# Changes to a minibinder for a Vibrionaceae S-adenosylhomocysteine hydrolase

The target was S-adenosylhomocysteine hydrolase from Vibrionaceae, possibly a single domain of it.

Target sequence: MKKLRQRIKLRDELYQCGVLNRQLSEILISEFDSMEEAADYLGCSVSSLYRFKQQNKWPVAQARLLLIRHRGYLPSSTPWYGFKIRGDKLLTPSGREFSAIELNIPKNIKSNDSYALLMRSKKRFKRS

Starting binder sequence: MDKILKDYQEILNYINEKVNDEGLSELSRETFRLMKRMMVIMAVLAEKGYVTEENVEGFLKGMRILVDDFKRLHS

Predicted structure:
């Protein structure tokens, strides 16, 4: 039985997003027009990005920021395993998609509107 | 549920601030716009009864982690 602790945190995050560690470098290349733009977004130096890519070894925070941009992956939470956001759609683990049209979500809904929606959900959370 | 609403409001306020922050790169603002859409989708799902209170709590914990990551990396 191996005693690997150093990469368990990142692997758990990736597993819950359905992403393999080696895919992070491919995502980096596909999501940004330049390494300077990527470095600015990820809050690190360009040399650090090249190092992460070459070593295939990513800090957890940069990996999470990369993943949210790529496919809208939610950070790991047991109730949310396998859920994804792709464009304007929410994807369930079973493959069901909820589009903005299906959910009647206006593209530019104001923050007050969404807070009110969540407040109204109190009626549906029966348990106490 | 009062904690959930408070957490939701705090996170959404931060996201809205960053969406309108002209000091951020367009890439960073794009990510905050995506996060805002996630927040709206979760609120809609909760209002329609498609998710549980636990689902909302887990979602907000994940959003807080992303916000904290961004703050730390850009501090």
């Amino acid at each position: 039985m191996k005693k690997l602790r150093q990469r368990i945190k990142l692997r758990d995050e990736l597993y819950q997003c359905g992403v393999l560690n080696r895919q992070l470098s491919e995502i980096l290349i596909s999501e940004f027009d330049s390494m300077e733009e990527a470095a600015d977004y990820l809050g690190c130096s360009v040399s650090s990005l090249y190092r992460f890519k070459q070593q295939n070894k990513w800090p957890v925070a940069q990996a999470r920021l990369l993943l949210i941009r790529h496919r809208g992956y939610l950070p790991s939470s047991t109730p949310w395993y396998g859920f994804k956001i792709r464009g304007d759609k929410l994807l369930t683990p079973s493959g069901r998609e909820f589009s903005a049209i299906e959910l009647n979500i206006p593209k530019n809904i104001k923050s007050n509107d969404s807070y009110a929606l969540l407040m109204r959900s109190k009626k549906r959370f029966k348990r106490s | 549920m009062d904690k959930i609403l408070k957490d939701y409001q705090e996170i959404l306020n931060y996201i809205n601030e960053k969406v309108n922050d002209e000091g951020l790169s367009e890439l960073s603002r794009e990510t905050f716009r995506l996060m805002k859409r996630m927040m709206v989708i979760m609120a809609v799902l909760a209002e329609k009864g498609y998710v549980t209170e636990e689902n909302v709590e887990g979602f907000l914990k994940g959003m807080r982690i992303l916000v904290d990551d961004f703050k730390r990396l850009h501090s």

Nothing here was measured: every structure and every effect on binding is a computed prediction.

## Around the target's I105, W80 and Y41

The first mutant, V44D+G58E, scored far below the starting design. The binder's V44, on helix 2, had rested against the target's I105, while G58, on helix 3, only grazed the target's W80. The mutant could not be placed reliably on the target. Putting carboxylates beside nonpolar groups probably cost hydration without offering a partner in return, though either change could have been responsible.

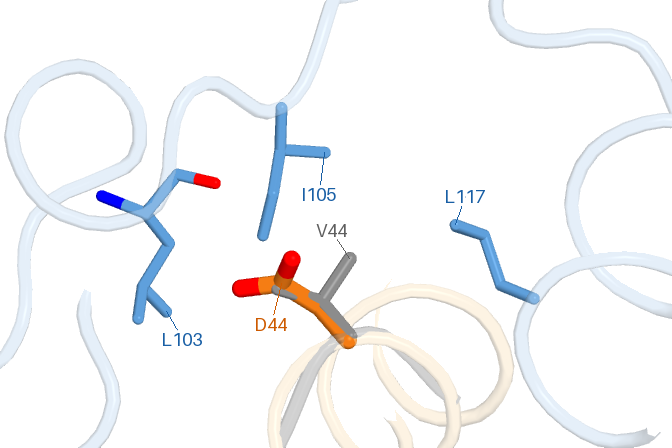
V44D laid onto the earlier design's pose near the target's L103, I105 and L117, with the old side chain gray, the new one orange and target residues blue. Dashes in these pictures mark polar contacts in a single prediction; the text goes by what most predictions agree on, which may be fewer bonds.

G58A+H74R was predicted to impair binding relative to the start. The new alanine reached the target's T78 and P79. At the end of binder helix 3, H74 had hydrogen-bonded to the backbone of the target's Y41 and lain against Y41 and G43. Arginine bonded to the backbone of D40 and Y41 but lost that packing. The compact ring may have fitted better, but the two changes were not tested separately.

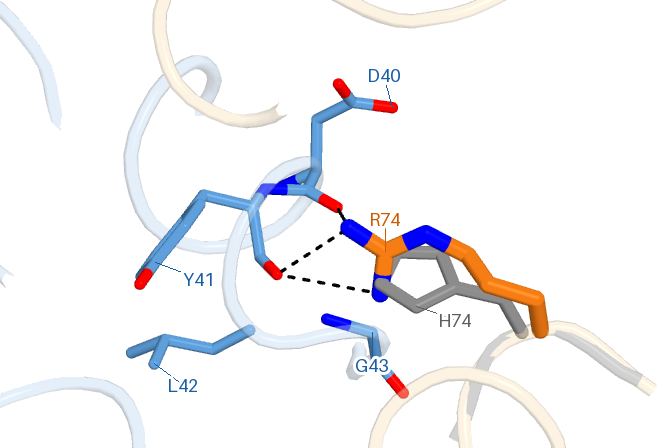
H74R beside the target's D40, Y41, L42 and G43.

## The target's helix at S114

With Y8E+E54N, predicted affinity stayed about the same, and the starting design was kept. On binder helix 1, glutamate preserved the tyrosine's hydrogen bond to the target's S114 and its packing with S114, Y115 and L118, and added a bond to the Y115 backbone. Binder position 54 lost only a marginal contact with the target's P79. Elsewhere, the binder's A43 met the target's L117, while its L12 and N16 let go of S111. The aromatic ring at position 8 seemed dispensable, at least in this pairing.

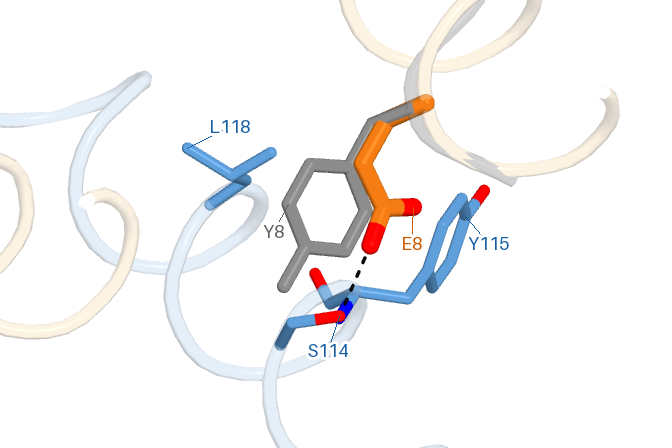
Y8E against the target's S114, Y115 and L118.

## The start of binder helix 2

E30T made the modelled interaction much weaker than that of the start. The binder's E30 had formed a salt bridge with the target's R69, and the mutant had no dependable bound arrangement. Threonine is neutral, shorter and less comfortable in a helix, so losing the charge pair was a likely cause, though not the only possible one.

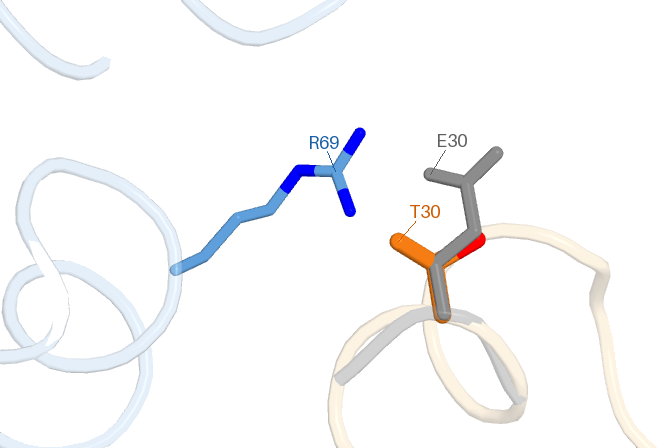
E30T laid onto the earlier design's pose, next to the target's R69.

T31W, one position along, was also far inferior by the score. The binder's T31 had both hydrogen-bonded to the target's Y41 and nestled against it. With tryptophan, no convincing complex emerged. The indole was probably too large for the site, and it could not reproduce the geometry of the threonine hydroxyl.

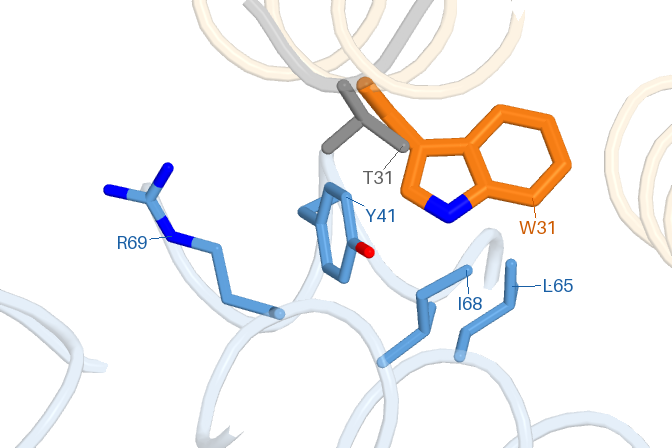
T31W among the target's Y41, L65, I68 and R69.

L27A+E47S was predicted to improve binding and replaced the start as the best design so far. The binder's L27 had lain against the target's F32, E37 and R69; alanine kept the E37 contact, and its backbone hydrogen-bonded to R69. At the far end of helix 2, serine did what glutamate had done, touching the target's L117 and bonding through its backbone to R124. The binder's G58 also gained a backbone bond to the target's S77, while its V40 left S114. Smaller side chains may have let the helix settle closer, but neither change could be credited alone.

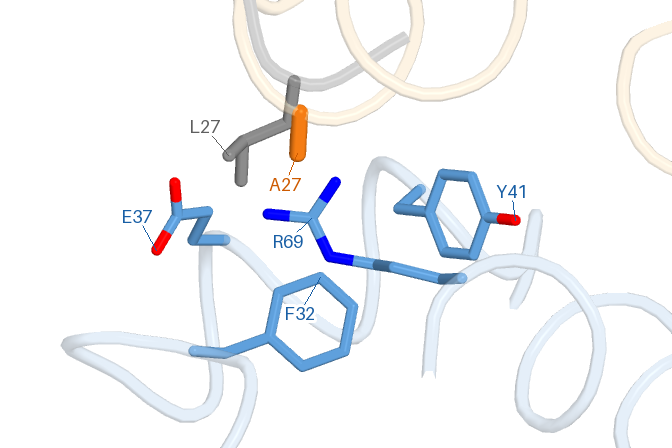
L27A near the target's F32, E37, Y41 and R69.

## Along binder helix 2

A46G scored about level with the best design so far and was not kept. The binder's A46 had only brushed the target's L118, S121, R124 and F125, and glycine remained just as loosely associated with all but L118. The bond from the binder's G58 to the target's S77 disappeared. The methyl group apparently contributed little.

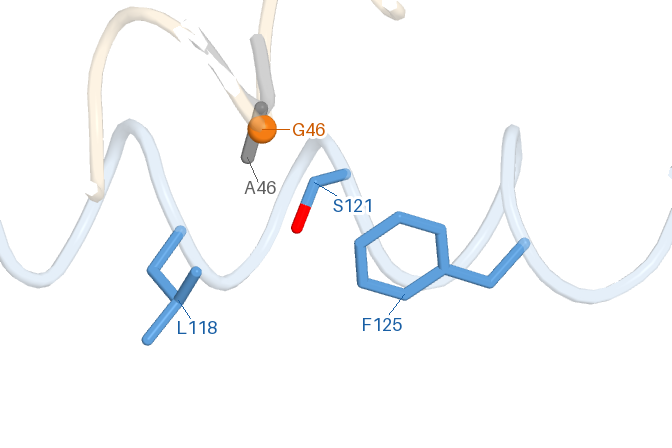
A46G facing the target's L118, S121 and F125.

M38W increased predicted affinity and was carried forward. Methionine, midway along binder helix 2, had touched the target's I68, L74 and I85. Tryptophan gave up I68 but spread across L74, W80, F83, I85 and L90, and hydrogen-bonded to the backbone of G72. The binder's T31 now reached the target's I68 and its L34 reached G72, although the L45 contact with the target's L103 and the G58 bond to S77 were lost. The indole probably suited this hydrophobic pocket because it combined a broad nonpolar face with an NH able to satisfy a backbone carbonyl.

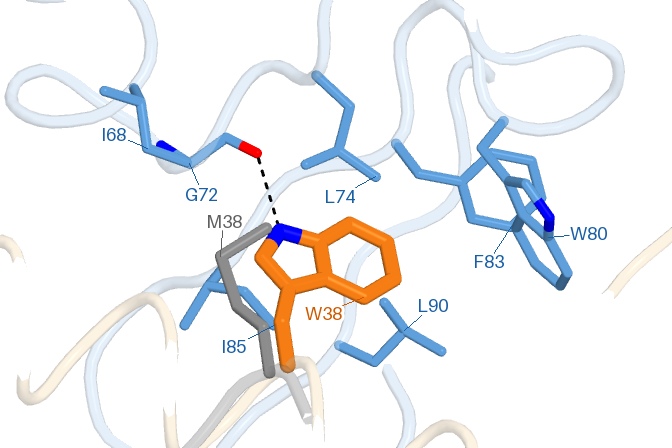
M38W among the target's I68, G72, L74, W80, F83, I85 and L90.

## The end of binder helix 3

L73F scored far below the best design so far and was dropped. The binder's leucine had sat on the target's A61 and Q62. Phenylalanine kept both and extended to L42, G43 and L65, while the binder's F70 picked up the target's Y41. These added contacts did not explain the result. The rigid ring may have crowded the site, and touching more of the target was evidently no guarantee of a better fit.

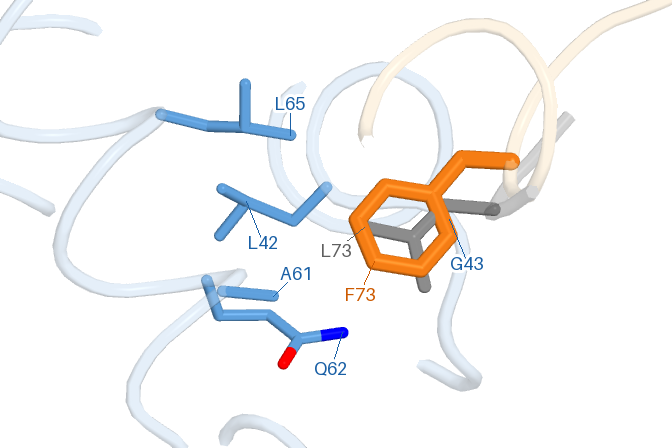
L73F beside the target's L42, G43, A61, Q62 and L65.

## Opposite the target's L117 and L118

With A43L the modelled interaction got stronger, and this mutant became the best design so far. Alanine on binder helix 2 had reached only the target's S114, whereas leucine also met L117 and L118. Binder helix 1 gave some ground: M1 left the target's L118, and Y8 lost its hydrogen bond to S114 and its packing on Y115. Covering the target's leucines with a nonpolar, helix-friendly side chain apparently outweighed those losses.

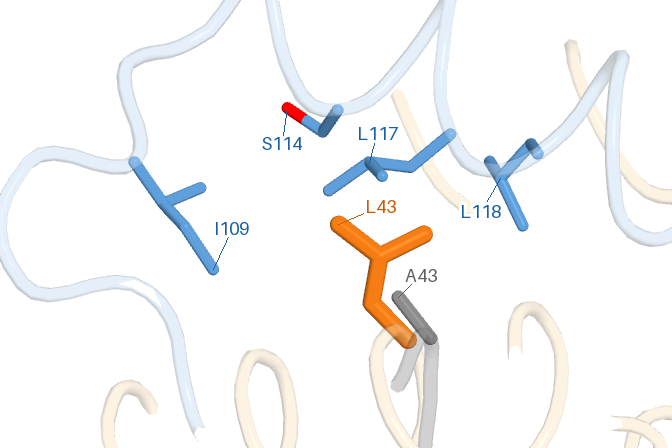
A43L against the target's I109, S114, L117 and L118.

## Around the target's E37 and R69

A27R+E30K was predicted to impair binding severely, and neither change was kept. The binder's R27 made salt bridges with the target's D33 and E37, but it lost the backbone bond to R69 and brought a positive charge close to that arginine. K30 scarcely reached R69, so the salt bridge made by E30 was gone. Nonpolar contacts also shifted, with the binder's M35 leaving the target's I68 and its I41 trading L90 for I85. Together with E30T, this suggested that R69 needed an acidic partner, although R27 may have added to the penalty.

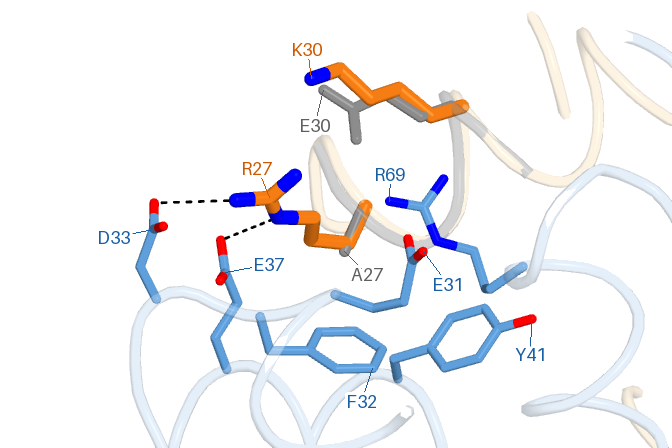
A27R and E30K near the target's E31, F32, D33, E37, Y41 and R69.

## Between the target's S114 and F125

A46F left predicted affinity essentially unchanged and was not adopted. Where the binder's alanine had skimmed the target's S121 and F125, phenylalanine lay against L118, S121 and K122, while the neighboring binder residue S47 lost the target's L117. Since glycine had also been neutral, this position probably lay at an open edge where size mattered little.

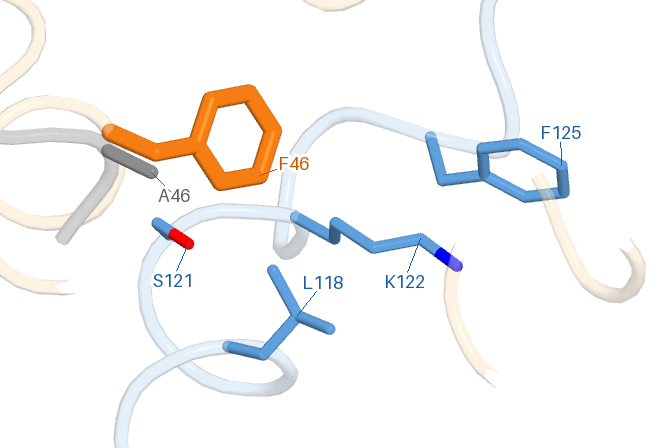
A46F alongside the target's L118, S121, K122 and F125.

K48R, too, scored on a par with the best design so far, so lysine stayed. At the end of binder helix 2, K48 had bonded through its backbone to the target's R124. Arginine instead hydrogen-bonded to the backbone of L103 and N104 and leaned on N104. The binder's V56 gained the target's F125, and its S47 lost L117. This looked like an even exchange of contacts, with the positive charge conserved.

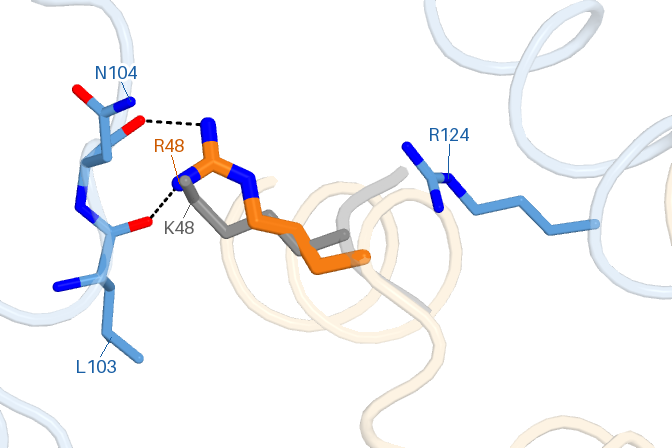
K48R near the target's L103, N104 and R124.

E53D made no appreciable difference to predicted binding and was also left out. On binder helix 3, glutamate had rested on the target's F125, while the shorter aspartate formed a salt bridge with K122. The binder's L12 regained the target's S111, and its S47 lost the bond to R124. An exposed salt bridge competes with water, which may be why the new one brought no net gain.

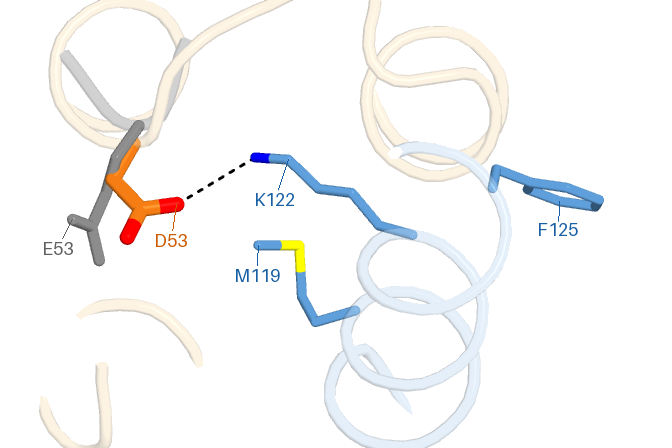
E53D near the target's M119, K122 and F125.

L43P was far inferior by the score, and leucine was retained. Proline still touched the target's S114, L117 and L118, and binder helix 1 even regained contacts with Y115 and S111. Farther away, the binder's I41 lost the target's L90 and its I65 lost P75. The local contacts offered no explanation. Proline lacks the amide hydrogen that a helix needs, so it probably distorted binder helix 2, which carried much of the interface.

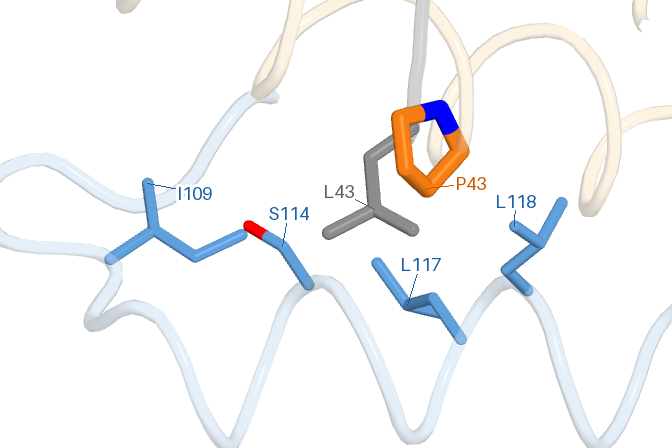
L43P beside the target's I109, S114, L117 and L118.

## Along binder helix 3

E53R+I65Q sharply decreased predicted affinity and was discarded. Arginine at binder position 53 kept only a glancing contact with the target's F125. The binder's I65 had packed on the target's R64 and P75, and glutamine held only R64. Among other shifts, the binder's T31 and M35 both left the target's I68, and its M1 left K122. A positive charge near the target's K122, the loss of a nonpolar side chain at P75, or both could have been responsible.

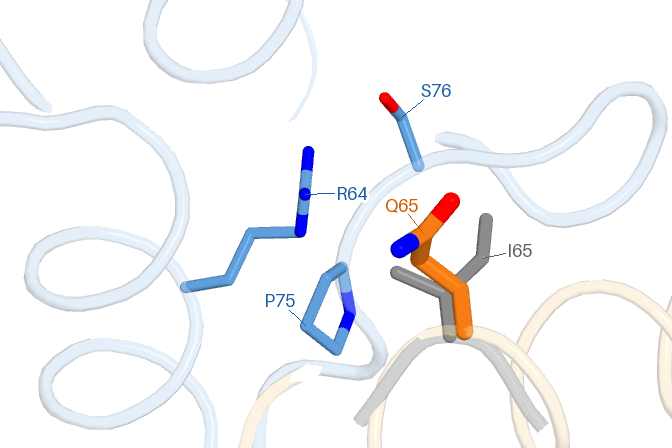
I65Q near the target's R64, P75 and S76.

## The resulting complex

The best design overall carried L27A+M38W+A43L+E47S. It scored far above the start, and its interface was predicted with confidence.

Final binder sequence: MDKILKDYQEILNYINEKVNDEGLSEASRETFRLMKRWMVIMLVLASKGYVTEENVEGFLKGMRILVDDFKRLHS

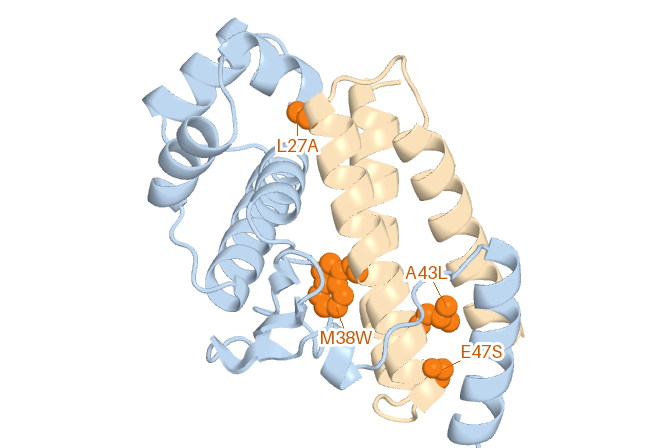
The whole final complex, with the target pale blue, the binder pale orange and the side chains that differ from the start as orange spheres.

## What the target wanted from a binder

The predictions favored an unbroken binder helix 2 with nonpolar side chains matched to the available space. The clearest gains came from tryptophan at binder position 38, in the pocket lined by the target's L74, W80, F83, I85 and L90, and from leucine at 43, against the target's L117 and L118. Small residues at binder positions 27 and 47 were favored as a pair.

They also favored keeping the binder's E30 opposite the target's R69, its small polar T31 against Y41, and its L73 on A61 and Q62. The case for retaining the binder's V44, G58, I65 and H74 was less certain, because these were changed only in pairs. Binder positions 46 and 48 tolerated the changes tried, as did 8 and 54 together, and 53 accepted either acidic residue.

The predictions argued against proline at binder position 43 and bulky aromatics at 31 or 73. More tentatively, they disfavored positive charge near the target's R69 or K122, and acidic side chains against its I105 or W80.